# Nanobody replacements against lipopolysaccharide assembly protein B

A phenylalanine on one of the target's helices marks this site, with a nanobody proline from CDR1 and another from CDR3 resting against it. The target is bacterial lipopolysaccharide assembly protein B, possibly a single domain of it, and the binder is a 120-residue nanobody.

Target sequence: MGDVRSHIERGVAYKINGQYDEALTELRQAVQLAPDNAEAHHQLGLVLGFVGEFEQSLAELERAVQIDGRNVVIRNDLALTYAMLGMYEEARAQFEEVLRQDPTNEVALKQIQFLQF

Starting nanobody: QVQLQESGGGLVQPGGSLRLSCAASGFSIELFPMSWVRQAPGEGREWVSSIQGGNPQTFYAKSVKGRFTIARDNVKNTLYLLMDSLKSDDTAVYYCAKGSDDFPWGNLSWGQGTQVTVSS

Predicted structure:
């Protein structure tokens, strides 16, 4: 079984190297071994986004935010994914929560301006 | 300073073809994932296609697969979208986006873009 940290580290390394099938294999194993690990879900969601599996990507990013709701990096990544899919109300809600937690967050401040409606 | 400038849009008949360009400066295009996204009037942004950095692999939205081809020219530092068999549903402003090693899209931008109009 290797440990969860090793699976996450290999998965991230494969992601950065563009080896997305290998990244998915490692990160799915990390999630299986530790279903409550926010970073495993976060990284799996990012790789799913790289390969165009957007419904699964959103599900994993949403799970990561549920586990670690104070991680504004994860929440910004979820919000950006909503925005790229045209889910603007969902994106705005997440950026607003980032700004409630971190009022000077540059990503959320920039992106919320594009979501004026 | 990262800059992206889209061009090559225009008016085309259904079934026609266009090639969009995205000239990049401030970074080497081959080192980062790059994407095309589009926005029809009154709609949200829709991801169209991506090409990975490094070992280039390409991905396409189901609505464009088989009709569009993403490509890059590392010498000119330019991203392309070759669009064939255009349909009225392809009418939109097209934007390119630079990703990072950690995230498949770059910062969202409402700057320039290039208009593609497919007349019925």
């Amino acid at each position: 079984m290797g440990d969860v940290r090793s699976h996450i580290e290999r998965g991230v390394a494969y992601k950065i190297n563009g080896q997305y099938d290998e990244a998915l294999t490692e990160l799915r194993q990390a999630v299986q071994l530790a279903p409550d690990n926010a970073e495993a879900h976060h990284q799996l969601g990012l790789v799913l986004g790289f390969v165009g599996e957007f419904e699964q990507s959103l599900a994993e990013l949403e799970r990561a935010v549920q586990i670690d709701g104070r991680n504004v990096v994860i929440r910004n990544d979820l919000a950006l994914t909503y925005a790229m899919l045209g889910m603007y109300e969902e994106a705005r809600a997440q950026f607003e929560e980032v700004l409630r937690q971190d009022p000077t967050n540059e990503v959320a401040l920039k992106q919320i301006q594009f979501l004026q409606f | 300073q990262v800059q992206l400038q889209e061009s090559g849009g225009g008016l085309v008949q259904p079934g026609g073809s266009l090639r969009l360009s995205c000239a990049a400066s401030g970074f080497s295009i081959e080192l980062f994932p790059m994407s095309w996204v589009r926005q029809a009037p009154g709609e949200g942004r829709e991801w169209v296609s991506s090409i990975q950095g490094g070992n280039p692999q390409t991905f396409y939205a189901k609505s464009v697969k088989g009709r569009f081809t993403i490509a890059r020219d590392n010498v000119k530092n330019t991203l392309y979208l070759l669009m064939d068999s255009l349909k009225s549903d392809d009418t939109a402003v097209y934007y390119c986006a630079k990703g990072s090693d950690d995230f498949p899209w770059g910062n969202l931008s409402w700057g320039q873009g290039t208009q593609v109009t497919v007349s019925s």

Every structure and binding effect here is computed, and however believable, none is measured. Numbering runs sequentially along each chain and follows no antibody scheme.

The phenylalanine is target Phe50, and the prolines are binder Pro33 and Pro104. In CDR2, Gln52 and Phe59 meet target Tyr20 and Val51, respectively. In CDR3, Asp102 forms a salt bridge with target Lys15, while Phe103, Trp105 and Leu108 cover a largely nonpolar surface that includes target Leu46, Phe54, Leu80 and Met84. Each candidate is made from, and compared with, the best design so far, called the parent.

1. S100N/W105Y is predicted to impair binding, though with some doubt. In the parent, binder Ser100 grazes target Phe50, and binder Trp105 lies against target Phe54 and Met84. The candidate cannot be placed reliably. Tyrosine may cover that nonpolar patch less well than the larger indole, but the two replacements cannot be separated.

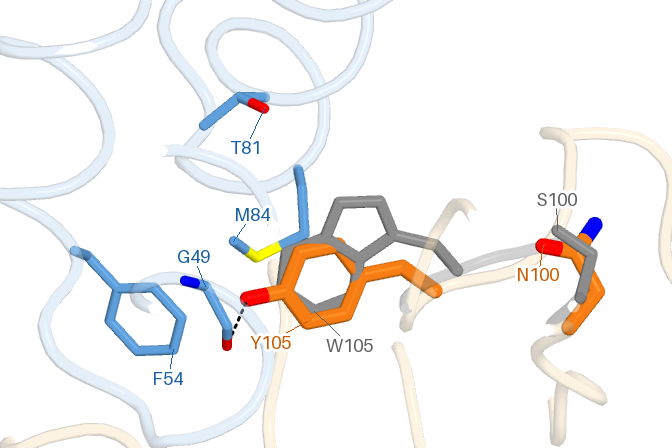
W105Y/S100N is shown with target Gly49, Phe54, Thr81 and Met84, with old side chains gray, new ones orange and target residues blue. Here and below, any dashes link polar atoms that lie close in one sampled model; the text counts only contacts that most of the models share.

2. P33F/D101V is predicted to impair binding. The parent's Pro33 rests on target Phe50, and its Asp101 only brushes target Lys15, Ile16 and Phe50. No dependable pose emerges for the candidate, so its contacts cannot show which replacement is responsible.

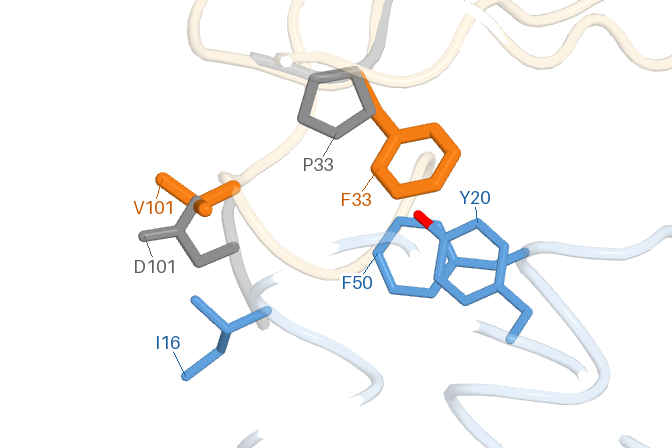
P33F/D101V is laid onto the parent's pose beside target Ile16, Tyr20 and Phe50.

3. With F59Y, predicted binding stays about the same. Either ring at binder position 59 leans on target Val51, and the added hydroxyl finds no hydrogen-bond partner on the target. The starting design remains the parent.

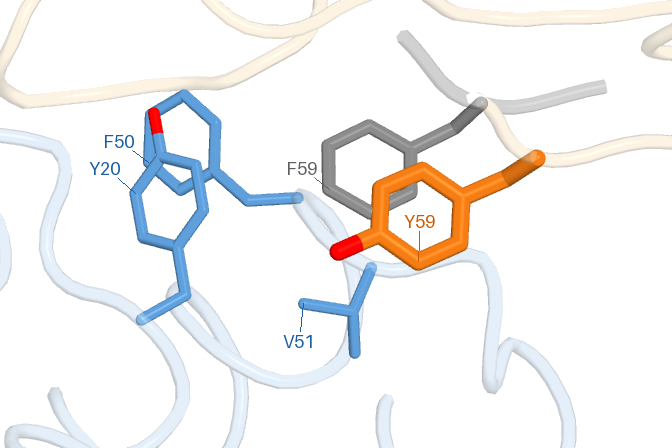
F59Y appears with target Tyr20, Phe50 and Val51.

4. Q52A/D101P is predicted to improve binding and becomes the parent. Binder Ala52 keeps the contact with target Tyr20 using a much smaller side chain, while binder Pro101 settles against target Ile16, which the aspartate only skimmed. A nonpolar, loop-stiffening proline plausibly suits that isoleucine, though either replacement could supply the gain. Elsewhere, binder Leu108 gains target Ala83, binder Trp110 loses target Phe114, and binder Arg45 bonds to target Tyr88 through its side chain instead of its backbone.

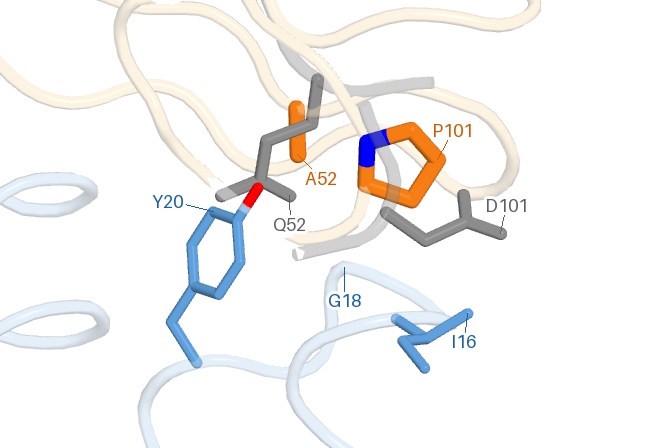
Q52A/D101P is drawn with target Ile16, Gly18 and Tyr20.

5. F103Y leaves predicted binding essentially unchanged and is not kept. Binder Tyr103 sits against target Leu46, Asp77 and Leu80, just as phenylalanine does, and its hydroxyl adds no bond across the interface.

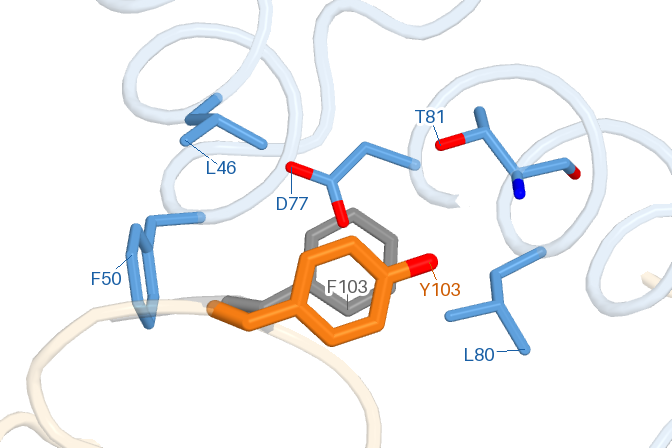
F103Y is shown among target Leu46, Phe50, Asp77, Leu80 and Thr81.

6. F59Y, made on the current parent, is predicted to improve binding. Binder Phe59 now reaches target Tyr20 as well as Val51, and tyrosine keeps both while adding a hydrogen bond to target Asp21. Binder Ala52 also gains target Gly18. The contrast with candidate 3 suggests that Q52A/D101P positions the ring so that its hydroxyl can find a partner. The replacement is carried forward.

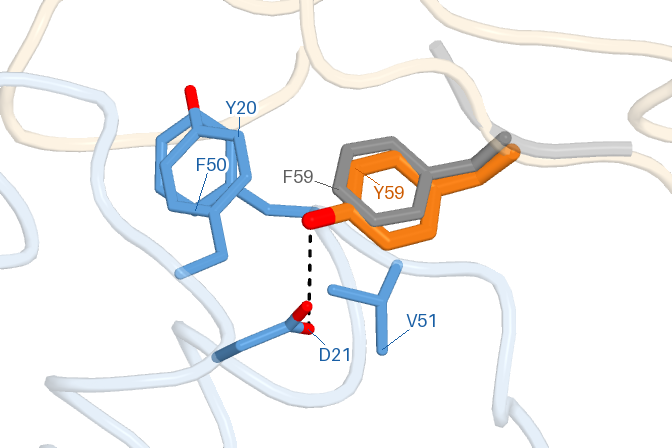
F59Y appears beside target Tyr20, Asp21, Phe50 and Val51.

7. P33F/A52S/L108F is expected to impair binding. Binder Phe33 still meets target Phe50, but binder Ser52 gives up target Gly18 and Tyr20 for a faint touch on Phe50. The parent's Leu108 spans target Leu80, Ala83, Met84, Gln111 and Phe114, whereas phenylalanine retains only Met84. A flat ring may fit there less well than a branched chain, although binder Arg45 and Trp47 also lose contacts.

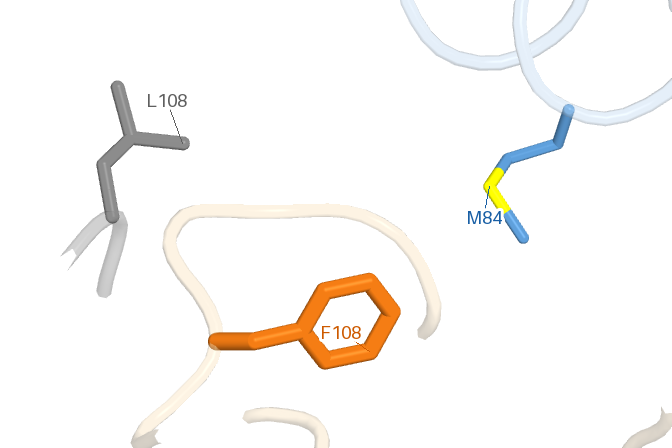
L108F is shown near target Met84, with the parent laid onto the new pose.

8. For S100K/P101S/F103M, the prediction is little change in binding, and the parent stands. Binder position 100 still grazes target Phe50, serine at 101 keeps target Ile16, and methionine at 103 keeps target Leu46, Asp77 and Leu80. A flexible nonpolar chain apparently can stand in for the aromatic ring, at least in this combination.

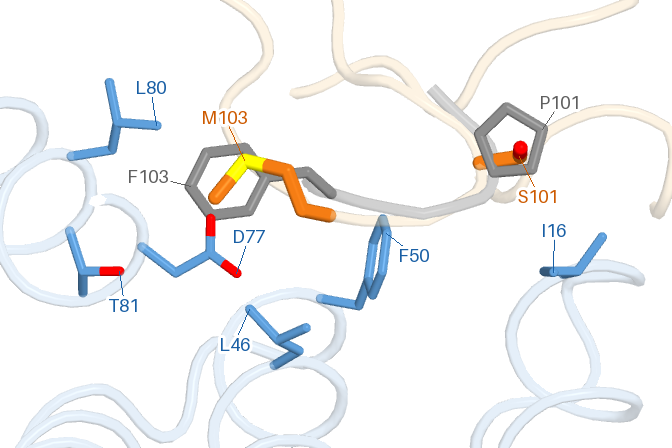
F103M/P101S is drawn with target Ile16, Leu46, Phe50, Asp77 and Leu80.

9. D102I/L108M is predicted to impair binding severely. The parent's Asp102 makes a backbone hydrogen bond to target Lys15, and its Leu108 fills the patch around target Met84. The candidate has no trustworthy pose. Losing a negative charge near the lysine or losing leucine's branched shape could each contribute.

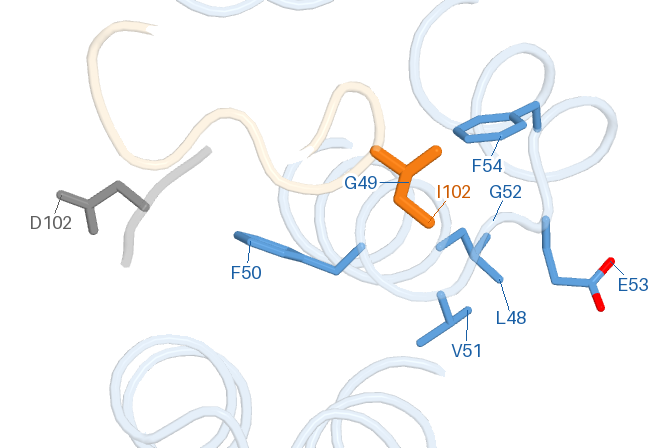
D102I is laid onto the parent's pose, with target residues Leu48 through Phe54 drawn.

10. With P33G/A52Q, binding is predicted to be greatly impaired. In the parent, Pro33 contacts target Phe50, and Ala52 fits against target Gly18 and Tyr20. The candidate's placement is too uncertain to read. Glycine removes the proline ring and may loosen CDR1, while the restored glutamine may crowd the space that alanine occupies.

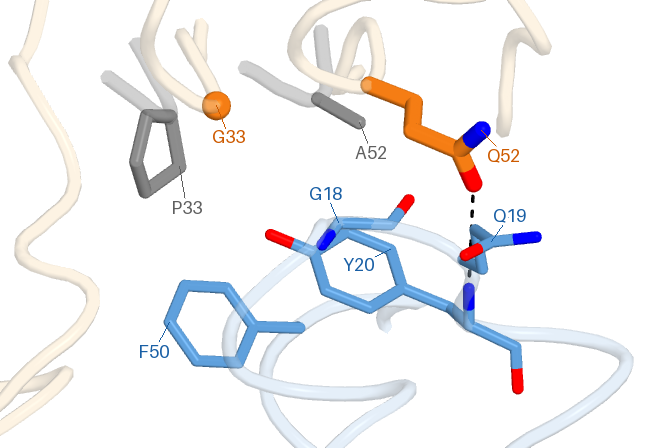
A52Q/P33G appears with target Gly18, Gln19, Tyr20 and Phe50.

11. N55V/P101Y/D102Y is predicted to impair binding. Binder Val55 rests on target Gly18, which asparagine only brushes, binder Tyr101 keeps target Ile16, and binder Tyr102 keeps the backbone bond to target Lys15. These contacts do not explain the decline. The loss of proline's rigidity or aspartate's charge is a possible cause.

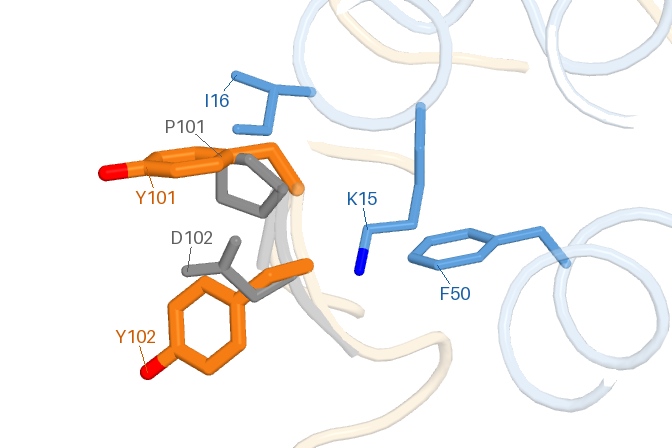
D102Y/P101Y is shown with target Lys15, Ile16 and Phe50.

12. Y59N/D102F/N107S impairs binding in the prediction. Binder Asn59 holds target Val51 but loses Tyr20 and the hydrogen bond to Asp21, presumably because it is too short. Binder Phe102 keeps the backbone bond to target Lys15 and adds Ile16, while binder position 107 stays at the fringe of target Gln111. New contacts from binder Ser50 and Gln57 apparently do not compensate.

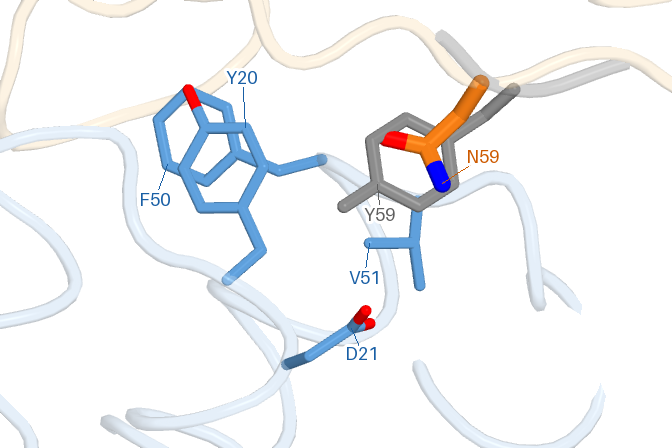
Y59N is drawn beside target Tyr20, Asp21, Phe50 and Val51.

13. S50W/A52V/Y59L is expected to impair binding. Binder Trp50 presses on target Gly49 and Phe50, where serine makes scant contact, but binder Val52 loses target Gly18. Binder Leu59 meets target Val51 and Gly52 and lets go of Tyr20 and Asp21. The pose shifts and framework contacts rearrange, suggesting that added bulk in CDR2 displaces the nanobody.

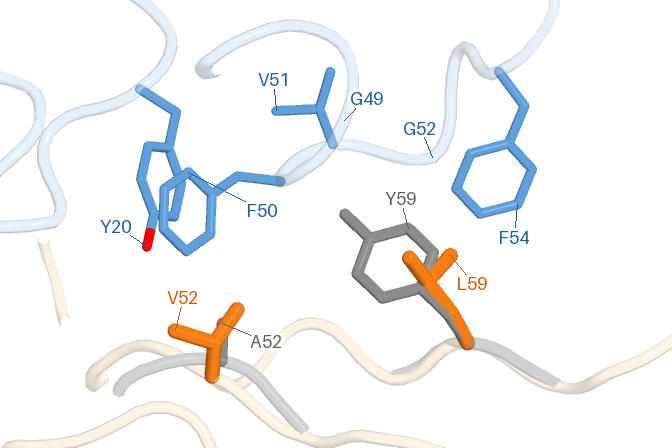
Y59L/A52V is shown with target Tyr20, Phe50, Val51 and Gly52, with the parent laid onto the new pose.

14. P33A/Y59F/L108F is predicted to impair binding sharply. Binder Ala33 still touches target Phe50, but binder Phe59 lacks the hydroxyl that bonds to target Asp21, and binder Phe108 again reaches only target Met84. Reversing candidate 6 probably accounts for part of the loss, and the other replacements may compound it.

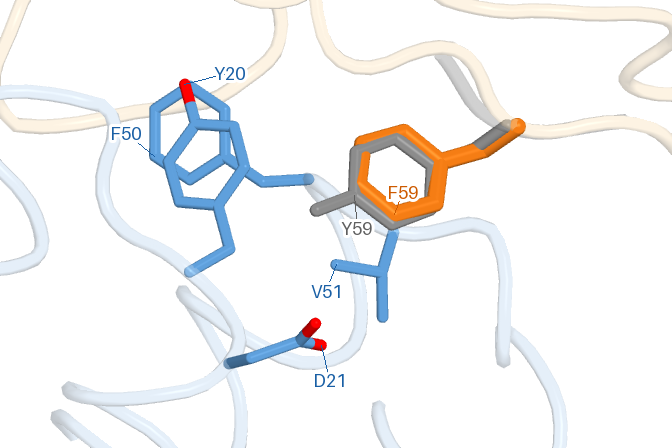
Y59F appears with target Tyr20, Asp21, Phe50 and Val51.

15. P33L is predicted to impair binding. Unlike proline, which sits on target Phe50, binder Leu33 makes no lasting target contact. Binder Trp47, Ala52 and Leu108 also lose target Val51, Gly18 and Ala83, respectively. This replacement stands alone, and it suggests that proline's compact shape or backbone constraint matters more than nonpolar character by itself.

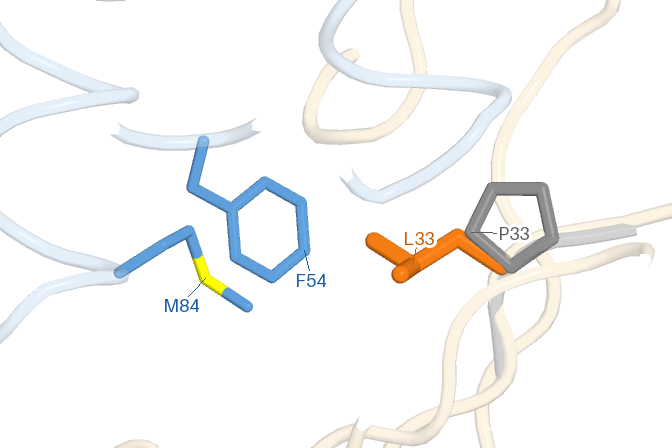
P33L is shown with target Phe54 and Met84, with the parent laid onto the new pose.

16. For A52Y/P101S, the prediction is strongly impaired binding. Binder Tyr52 keeps target Gly18 and Tyr20 and adds a hydrogen bond to the backbone of target Ile16. However, binder Ser101 slips off Ile16, and binder Leu108 loses target Leu80 and Gln111. Since serine is tolerated in candidate 8, the bulky tyrosine is the likelier cause, despite its new bond.

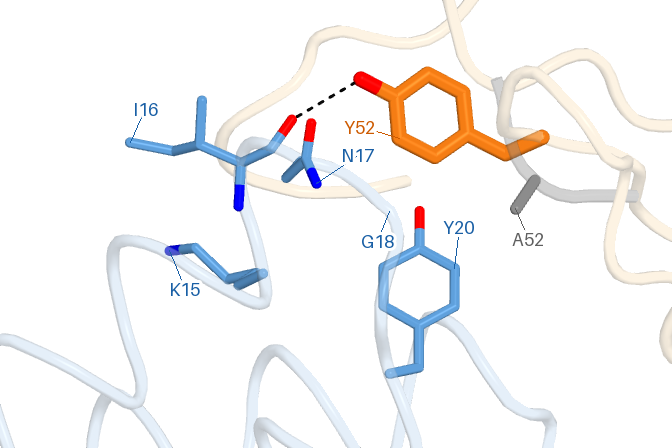
A52Y is drawn among target Lys15, Ile16, Asn17, Gly18 and Tyr20.

17. F32Y makes no appreciable difference to predicted binding. Neither ring at binder position 32 stays in touch with the target, so the hydroxyl seems to have nothing to act on. Candidate 6 remains the parent.

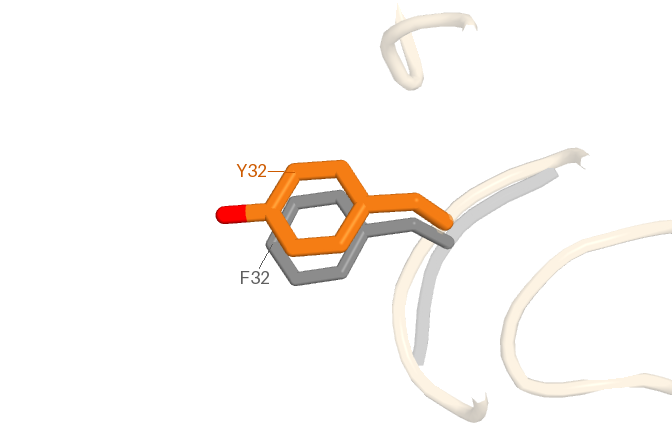
F32Y is shown with no target residue close enough to draw.

18. G54N/N55S/F103Y is predicted to improve binding and becomes the parent. Binder Asn54 brushes target Asn17, where glycine has no steady contact. Binder Ser55 turns a glancing approach into close contact with target Gly18 and a hydrogen bond to its backbone, while binder Gln57 gains a bond to the backbone of target Asp21. Binder Tyr103 keeps target Leu46 and Asp77 but loses Leu80. Elsewhere on the binder, Pro104 and Trp105 gain contacts as Arg45 and Leu108 lose some. F103Y alone is neutral in candidate 5, which points toward the CDR2 pair, although that comparison uses an earlier parent.

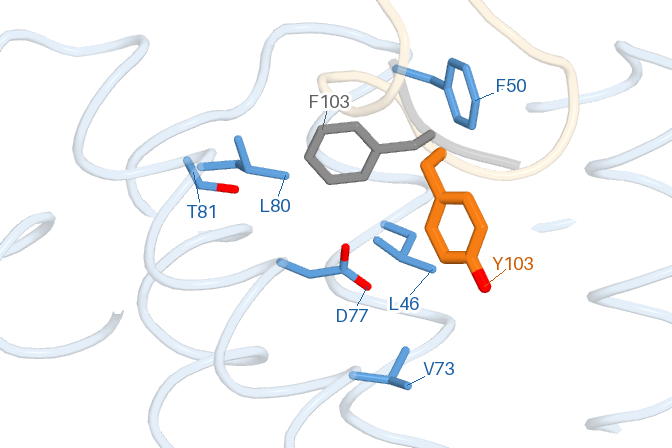
F103Y appears among target Leu46, Phe50, Val73, Asp77, Leu80 and Thr81.

19. A52Y/Y103H is predicted to impair binding and is not kept. Binder His103 regains target Leu80 and forms a hydrogen bond to Asp77. Binder Tyr52 bonds to the backbone of target Ile16 and trades Tyr20 for Asn17. Meanwhile, binder Ser55 and Gln57 lose their bonds to the target backbone at Gly18 and Asp21. As in candidate 16, a large ring at binder position 52 may disturb more than it adds.

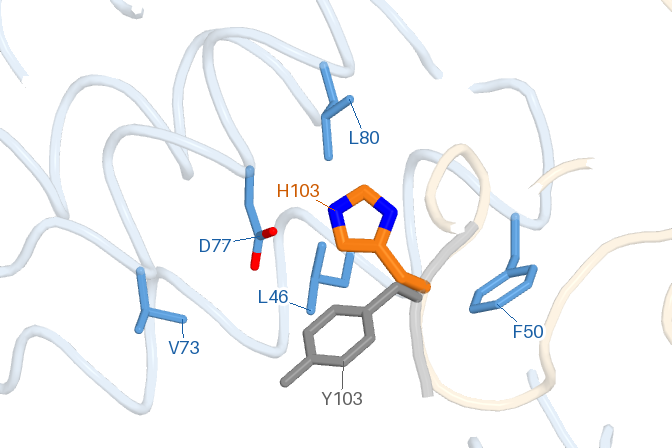
Y103H is drawn with target Leu46, Phe50, Val73, Asp77 and Leu80.

The best design overall is candidate 18, which carries Q52A/G54N/N55S/F59Y/D101P/F103Y. It is predicted to bind far better than the starting nanobody, with moderate confidence in the modelled interface.

Final nanobody: QVQLQESGGGLVQPGGSLRLSCAASGFSIELFPMSWVRQAPGEGREWVSSIAGNSPQTYYAKSVKGRFTIARDNVKNTLYLLMDSLKSDDTAVYYCAKGSPDYPWGNLSWGQGTQVTVSS

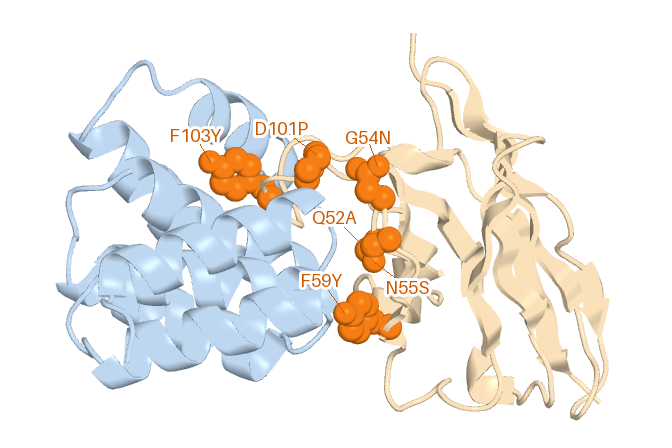
The whole final complex has the target in pale blue, the binder in pale orange and side chains that differ from the start as orange spheres.

The predictions favor a binder that meets target Phe50 with compact prolines at positions 33 and 104, and covers target Phe54 and Met84 with nonpolar side chains: Trp105, supported by framework Val37, Trp47 and Trp110. Binder position 103, against target Leu46 and Asp77, accepts phenylalanine, tyrosine or, in one combination, methionine. Near target Lys15 and Ile16, the favored binder pair is Pro101 and Asp102.

Along target Gly18 to Asp21, the predictions favor a close fit with well-placed hydrogen bonds. On the binder, that means a small alanine at 52, Ser55 and Gln57 bonding to the target backbone, and a tyrosine at 59, provided its hydroxyl can reach target Asp21.

The clearest thing to avoid is replacing binder Pro33. The predictions also disfavor bulk at binder position 52, loss of the tyrosine at 59, nonpolar or aromatic residues at 102, and phenylalanine or methionine at 108, though that evidence comes from combined replacements. A new hydrogen bond appears to help only when the surrounding fit survives.